# Side-chain substitutions in a minibinder for a Bacteroidales mobilization protein

The target was a mobilization protein from Bacteroidales, or possibly one domain of it.

Target sequence: MYTNKENSTKLIRISPSVKKRLEIFQAGDTPNLCIDRMITFFEITGYNPRYASKNPTALVEKRIEDLVKIVKSQERDIFKPILEKMSNMNSGLQDAPDYVRLMNEIRDLKEKNHQLQQQVSENEKAVSDDNAGYADKLKRLAELVKYQLNPDRFVKVKFSDEVKIPINTLQLLIKKIDEEYVL

Starting binder sequence: SALDFLKSIAEELKESLKGEKSSLEQYLEVNGGHFSPKTVKLLKILIQQLQAKIEILEKIIEQIEIIERSERS

Predicted complex (target, then binder):
Amino acid sequence: MYTNKENSTKLIRISPSVKKRLEIFQAGDTPNLCIDRMITFFEITGYNPRYASKNPTALVEKRIEDLVKIVKSQERDIFKPILEKMSNMNSGLQDAPDYVRLMNEIRDLKEKNHQLQQQVSENEKAVSDDNAGYADKLKRLAELVKYQLNPDRFVKVKFSDEVKIPINTLQLLIKKIDEEYVL
Amino acid sequence: SALDFLKSIAEELKESLKGEKSSLEQYLEVNGGHFSPKTVKLLKILIQQLQAKIEILEKIIEQIEIIERSERS
């Protein structure tokens, strides 16, 4: 005798926007399978989204790098060898108008593909340079805040673990953040 | 025949590239609001490159079909 317990699980309420995002992320899996895979991923990695940024930069950067590598590898290992085999085909159709038109169109598309490949390399570098710049800015911001709000710089309130911070110190910190670390 | 084999490989690669393009488009739609403008641009360029490759394969398949028809006469 067999009972199907997958259909007797508990119901949960989620907002329409969360439901839409889940349905896209499922990509054809059942909600139960998708959620189970997500939980397993967090358990295995030890990553806790409760204490992480909304979209962890390092994981996104690695995913983008992997996507670029996949496209480059497919270009090198599969697409280019097939094009070389096609270019080695001999045909008595070198004067046929339809065949010549296709040859010219393929030539133009190959030039476009080459230009796009160069743009990938340039934009990959631009993304990498931006990420290094943001990391440096974040480090400098952290150092600024740690220095400006270090309790040792301020007069301790008698009989207390509190310090007095001059209003001017707070205003200068806010001003510096607005001027140097926003955009 | 060698032409049939090459045509089959071209068709198979074309469908694989369409799948890759669709997957990348979905990734950008779901997550693009969280990416920097330069990252969005990079992903769009990758999508354009996949489309150009698909178009090349479509024209190669058409060339093979022209050769096949010519060989039947």

All structures and outcomes described here are computed predictions, and none has been tested experimentally.

## 1. Gln26 to Phe, Ile45 to Ala, Lys53 to Leu and Gln63 to Val

In the starting binder's first helix, Gln26 made no lasting target contact. In the second, Ile45 lay against target Gln119, Val120 and Asn123, Lys53 formed a salt bridge with target Glu75 and a hydrogen bond with Gln74, and Gln63 met target Tyr99, Leu102 and Ile106. Together, the substitutions gave essentially no predicted change in binding and were not kept. Ala45 only grazed the target, Leu53 lost the polar bonds but still touched target Phe79 and Asn113, and Val63 reached target Met86 and Met103. Gains and losses may have cancelled.

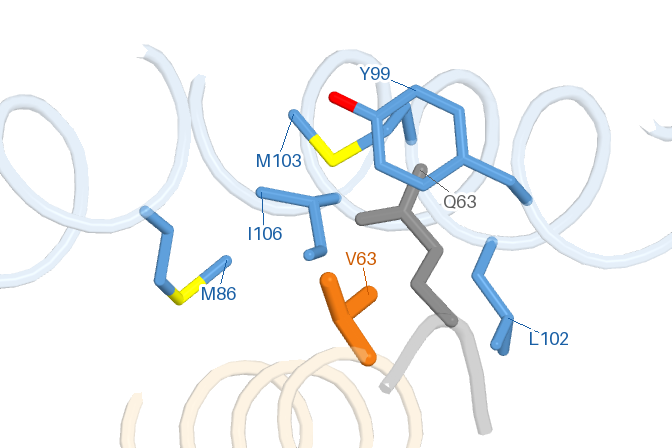
Gln63 to Val beside target Met86, Tyr99, Leu102, Met103 and Ile106, with the old side chain gray, the new one orange and target residues blue. Here and below, any dashes link polar atoms that lie close in one sampled model; only those that persist from model to model count as bonds in the text.

## 2. Gln26 to Asp

Binder Gln26, which had no consistent partner, was next changed alone to Asp. Predicted binding strength seemed level with the best design so far, which remained the starting sequence. Asp26 touched target Ile24, but a carboxylate probably gained little from a hydrocarbon neighbour.

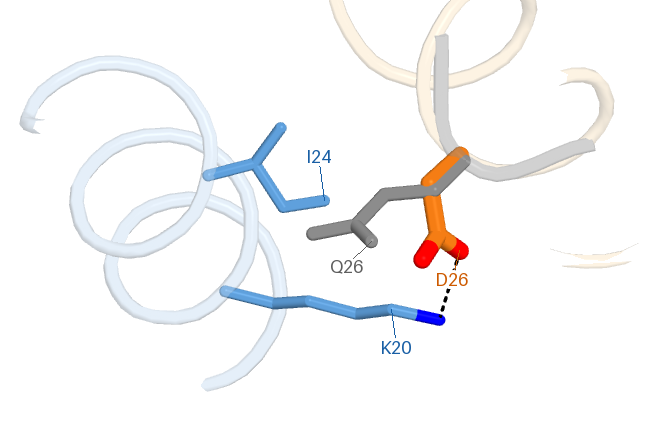
Gln26 to Asp, with target Lys20 and Ile24.

## 3. Leu42 to Gln

Binder Leu42, early in the second helix, rested on target Val120, Asn123 and Val127. The Gln variant behaved as a severely compromised binder in the model and was dropped. Gln42 only brushed the target, and binder Lys41 and Ile45 lost contact with target Asn123. A polar amide probably suited this valine-lined site poorly.

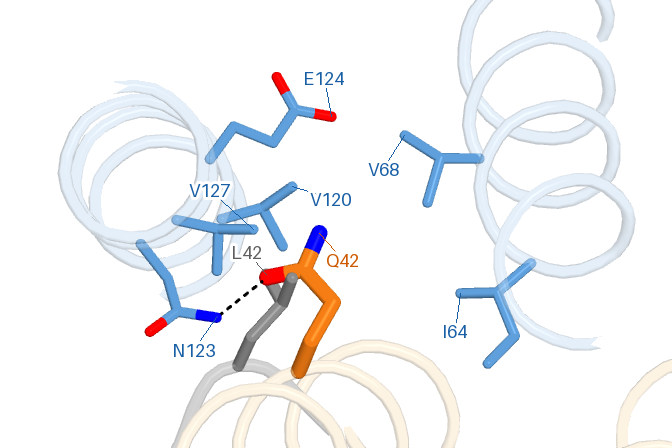
Leu42 to Gln among target Ile64, Val68, Val120, Asn123, Glu124 and Val127.

## 4. Leu13 to Ala, Leu46 to Ala, Leu57 to Phe and Lys59 to Gly

Binder Leu13 and Leu57 both touched target Phe79, Leu46 met target Val71 and Val120, and Lys59 paired with target Glu105. The predicted effect on binding, judged against the best design so far, was a large reduction, and the variant was discarded. It could not be placed reliably on the target. Lost hydrophobic bulk, crowding by Phe57 and a helix-loosening glycine could each have contributed.

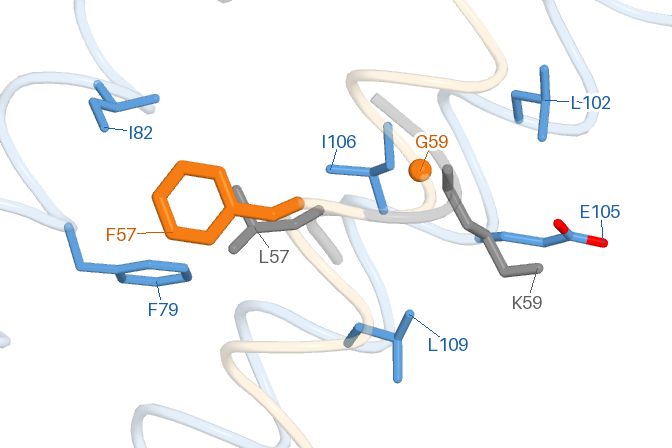
Lys59 to Gly and Leu57 to Phe, overlaid on the earlier design's pose, with target Phe79, Ile82, Leu102, Glu105, Ile106 and Leu109.

## 5. Lys38 to Phe

Near the start of the binder's second helix, Lys38 touched target Ala126 and formed a salt bridge with Asp130. Phe gave a better predicted binder, which became the best design so far. The ring covered target Ala126, Val127 and Asp130, while binder Ser36 gained a hydrogen bond to Asp130. Nonpolar packing was probably worth more here than the ion pair.

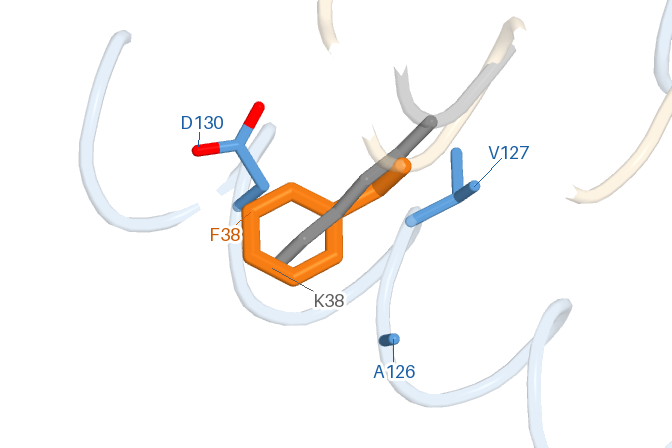
Lys38 to Phe, with target Ala126, Val127 and Asp130.

## 6. Lys59 to Glu

Binder Lys59 lay across target Leu102, Ile106 and Leu109 and paired with Glu105. Predicted binding strength for the Glu variant seemed far lower than for the best design so far, so Lys stayed. No dependable binding arrangement emerged. Charge reversal presumably turned attraction to target Glu105 into repulsion.

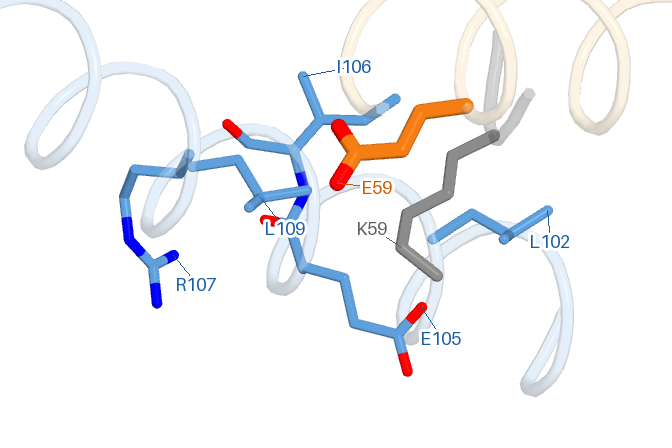
Lys59 to Glu, overlaid on the earlier design's pose, with target Leu102, Glu105, Ile106, Arg107 and Leu109.

## 7. Lys53 to Arg

Midway along the binder's second helix, Lys53 paired with target Glu75 and touched Phe79 and Asn113. The Arg variant behaved as a compromised binder in the model and was set aside. Arg53 kept the salt bridge and the Phe79 contact but exchanged target Asn113 for Val71. Since the charge was preserved, the bulkier guanidinium group may simply have fitted less well.

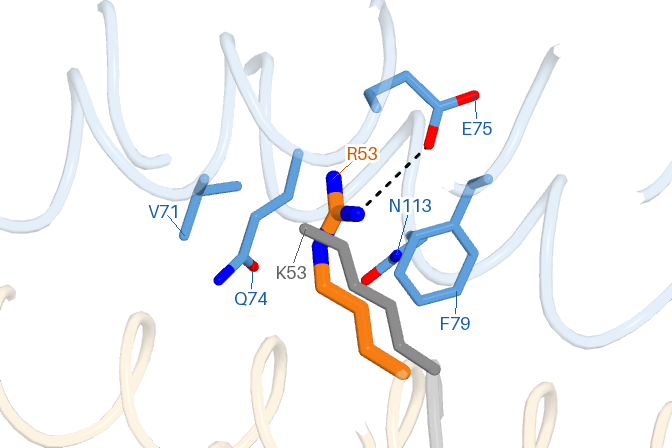
Lys53 to Arg, with target Val71, Gln74, Glu75, Phe79 and Asn113.

## 8. Gln26 to Asp, Tyr27 to Asn, Glu55 to Gln and Ile56 to Val

Binder Gln26 had no regular partner, Tyr27 rested on target Thr45, Arg63 and Ile64, Glu55 met target Leu109, and Ile56 touched target Phe79, Leu109 and Lys110. The computed effect on binding was a reduction, and none of the substitutions was retained. Asn27 merely skimmed target Val60, and Val56 no longer reached target Lys110. Asp26 had been neutral alone in the starting design and Gln55 kept its contact, so the smaller residues at 27 and 56 were the likelier causes.

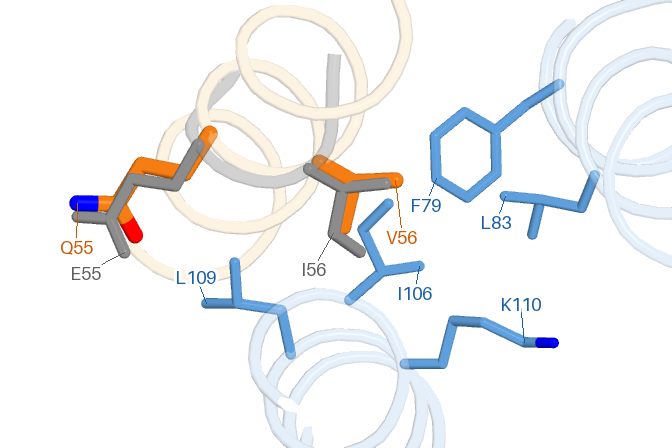
Ile56 to Val and Glu55 to Gln, with target Phe79, Leu83, Ile106, Leu109 and Lys110.

## 9. Asn31 to Trp

Late in the binder's first helix, Asn31 made only glancing contact with target Ile44 and Thr45. Trp yielded a better predicted binder and joined Phe38 in the best design so far. The indole settled against target Phe41, Thr45 and Val60, and binder Ser16 gained a hydrogen bond to target Gln74. The large ring probably covered nonpolar surface that Asn could not reach.

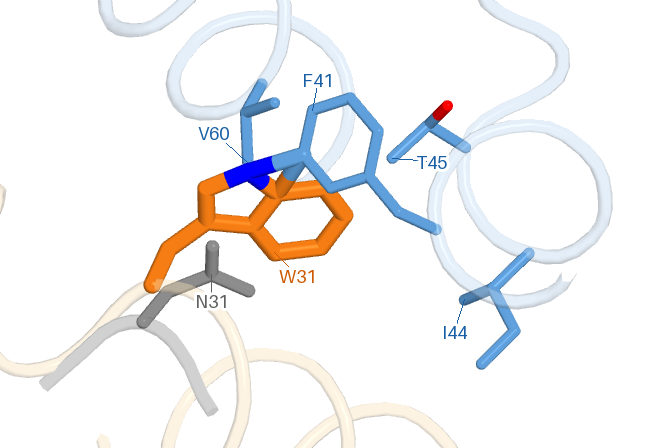
Asn31 to Trp, with target Phe41, Ile44, Thr45 and Val60.

## 10. Glu55 to Pro, Ile56 to Thr, Leu57 to Gln and Ile60 to Met

These second-helix binder residues together covered target Phe79, Ile82, Met86, Leu109 and Lys110. Expected binding strength seemed far below that of the best design so far, and the variant was dropped. Its position on the target was unresolved. Proline could have distorted the helix, and Thr and Gln brought polar groups to a hydrophobic face, but these effects were not separated.

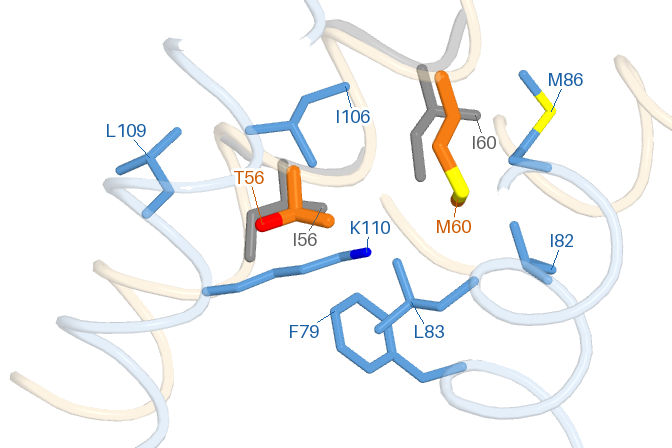
Ile60 to Met and Ile56 to Thr, overlaid on the earlier design's pose, with target Phe79, Ile82, Leu83, Met86, Ile106, Leu109 and Lys110.

## 11. Lys41 to His

Binder Lys41 leaned on target Asn123. In the model, the His variant behaved much like the best design so far and was not adopted. His41 scarcely reached that asparagine, suggesting that the side-chain contact mattered little.

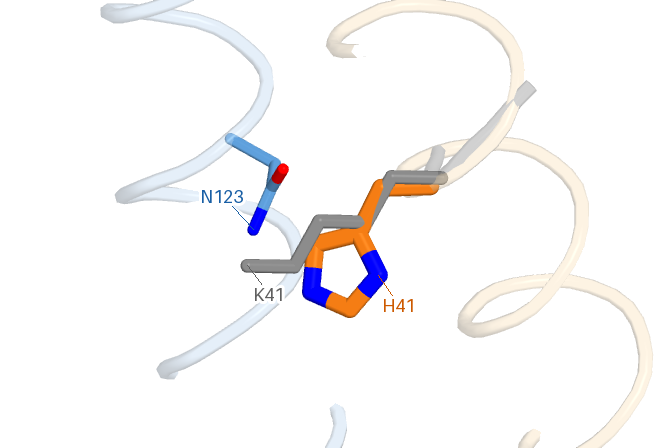
Lys41 to His, with target Asn123.

## 12. Leu57 to Tyr

Binder Leu57 sat against target Phe79. The predicted effect of Tyr on binding was a large reduction, so Leu was retained. Tyr57 still touched Phe79, but binder Leu13 lost target Gln74 and Phe79, and binder Ile9 lost target Ile82. Despite new contacts elsewhere, the larger ring appeared to displace the binder's first helix.

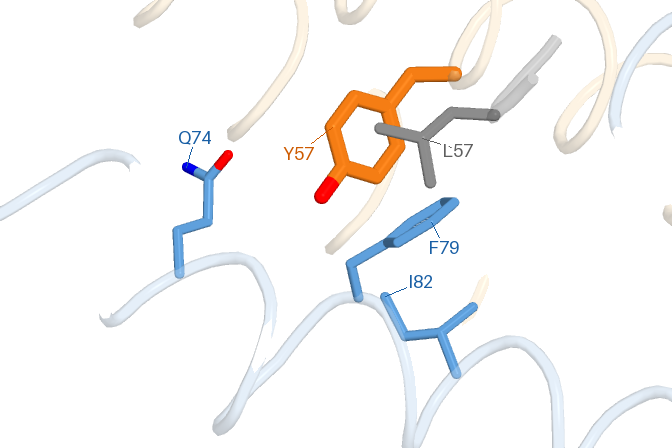
Leu57 to Tyr, with target Gln74, Phe79 and Ile82.

## 13. Leu13 to Met, Leu24 to Gly, Glu55 to Arg and Gln63 to Leu

Binder Leu13 met target Gln74, Ile78 and Phe79, while Leu24 met target Leu67. Binder Glu55 touched target Leu109, and Gln63 touched target Met86, Tyr99, Leu102 and Ile106. The combination made a worse predicted binder and was discarded. Met13 kept only target Ile78, Gly24 hardly met the target, Arg55 kept its contact and Leu63 lost target Ile106. Thinner packing along the first helix was a plausible but unisolated cause.

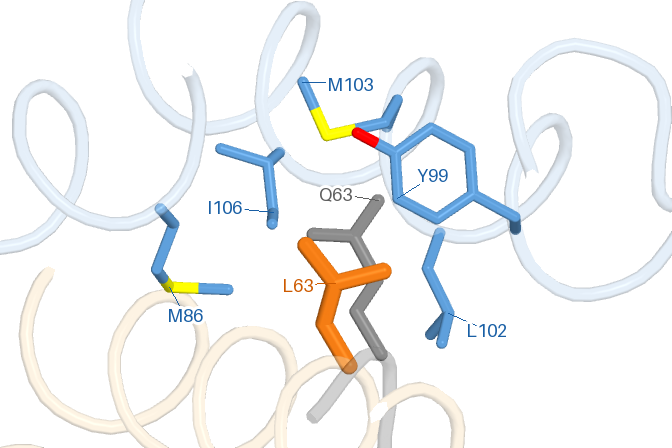
Gln63 to Leu, with target Met86, Tyr99, Leu102, Met103 and Ile106.

## 14. Leu50 to Met

Binder Leu50, in the second helix, touched target Val71. Computed binding strength for the Met variant seemed level with the best design so far, and Leu stayed. Met50 kept the contact, suggesting that either hydrophobic chain could serve.

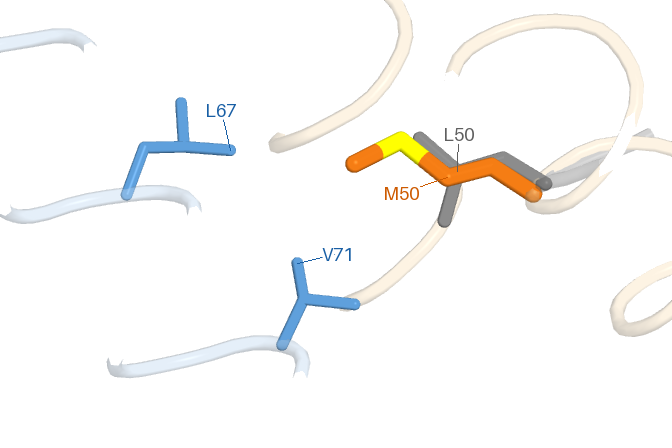
Leu50 to Met, with target Leu67 and Val71.

## 15. Glu20 to Met, Phe38 to Ile, Thr39 to Glu and Lys53 to Ala

Binder Glu20 hydrogen-bonded to target Gln74, Phe38 covered target Ala126, Val127 and Asp130, Thr39 grazed target Val127, and Lys53 paired with target Glu75. The variant behaved as a badly compromised binder in the model and went no further. No trustworthy complex was obtained. The polar bonds at 20 and 53 and the ring at 38 were removed together, so the loss could not be assigned to any one change.

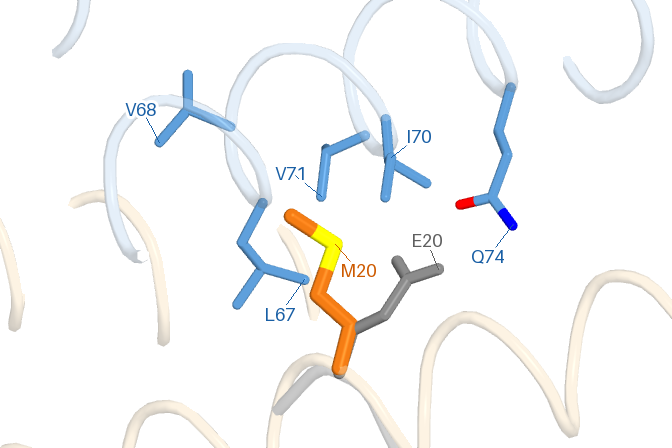
Glu20 to Met, overlaid on the earlier design's pose, with target Leu67, Val68, Ile70, Val71 and Gln74.

## 16. Leu43 to Ala, Ile45 to Ala, Gln49 to Glu and Ala52 to Val

Binder Leu43 met target Ile64, Ile45 met target Gln119, Val120 and Asn123, Gln49 hydrogen-bonded to target Asn113 and Gln117, and Ala52 just reached target Leu116. The predicted effect on binding was an improvement, and all four substitutions entered the best design so far. Val52 now nestled among target Leu109, Lys112, Asn113 and Leu116, and the alanines kept most of the earlier contacts. Glu49 lost the hydrogen bonds and lay near the like-charged target Glu75. Fuller packing at 52 may have outweighed this, although no substitution was tested alone.

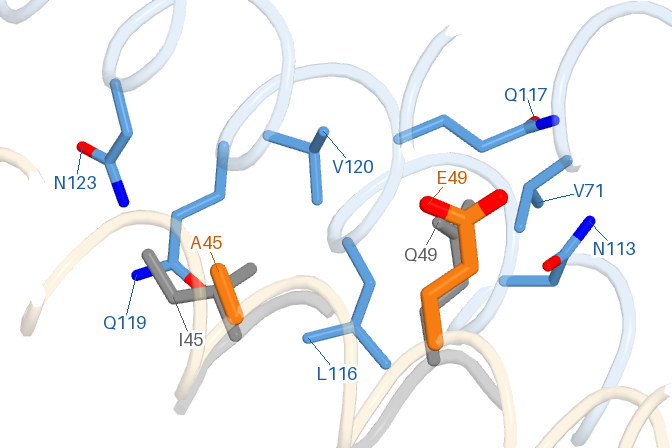
Gln49 to Glu and Ile45 to Ala, with target Val71, Asn113, Leu116, Gln117, Gln119, Val120 and Asn123.

## 17. Lys53 to Pro

Binder Lys53 touched target Phe79, paired with Glu75 and now also hydrogen-bonded to Asn113. Pro gave a far worse predicted binder and was not kept. The model found no reliable placement. Proline removed the long side chain and, lacking a backbone amide hydrogen, probably disrupted the helix.

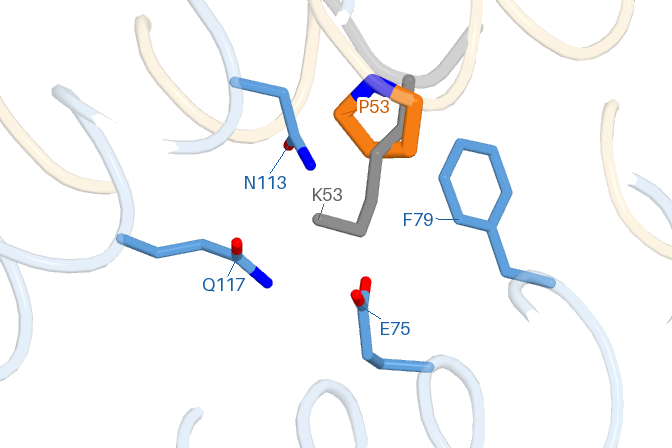
Lys53 to Pro, overlaid on the earlier design's pose, with target Glu75, Phe79, Asn113 and Gln117.

## The resulting design and the target's preferences

The best design overall was variant 16, carrying Trp31, Phe38, Ala43, Ala45, Glu49 and Val52. It was predicted to bind far better than the starting design, with a confidently modelled interface.

Final binder sequence: SALDFLKSIAEELKESLKGEKSSLEQYLEVWGGHFSPFTVKLAKALIQELQVKIEILEKIIEQIEIIERSERS

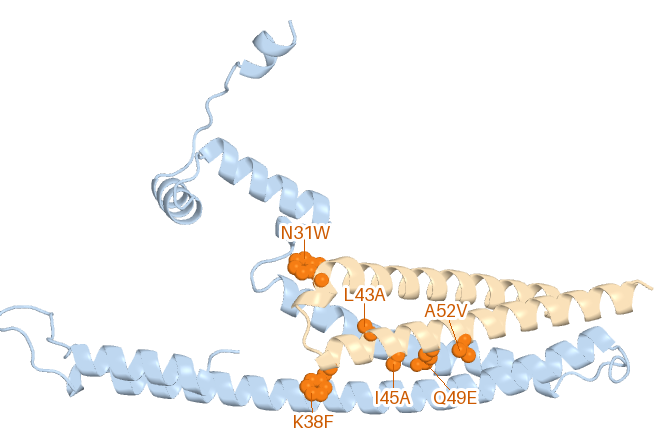
The final complex, with the target pale blue, the binder pale orange and side chains that differ from the start as orange spheres.

The predictions favored a long hydrophobic face on the target's helices. Single substitutions supported Leu at binder position 42, against target Val120 and Val127, and at 57, against target Phe79. Aromatic rings helped at 31, near target Val60, and at 38, over target Ala126 and Val127. Evidence for Leu13, Leu24, Tyr27, Leu46, Val52 and Ile56 in the binder came only from combined changes, whereas positions 26, 41 and 50 tolerated the replacements tried.

Among charged residues, the predictions favored Lys at binder position 59, opposite target Glu105, and Lys over Arg at 53, opposite target Glu75. Fit may have mattered more than charge at 53, since Leu was tolerated there in one combination. The changes to avoid were a polar residue at 42, an aromatic ring at 57, a negative charge at 59 and proline within the second helix.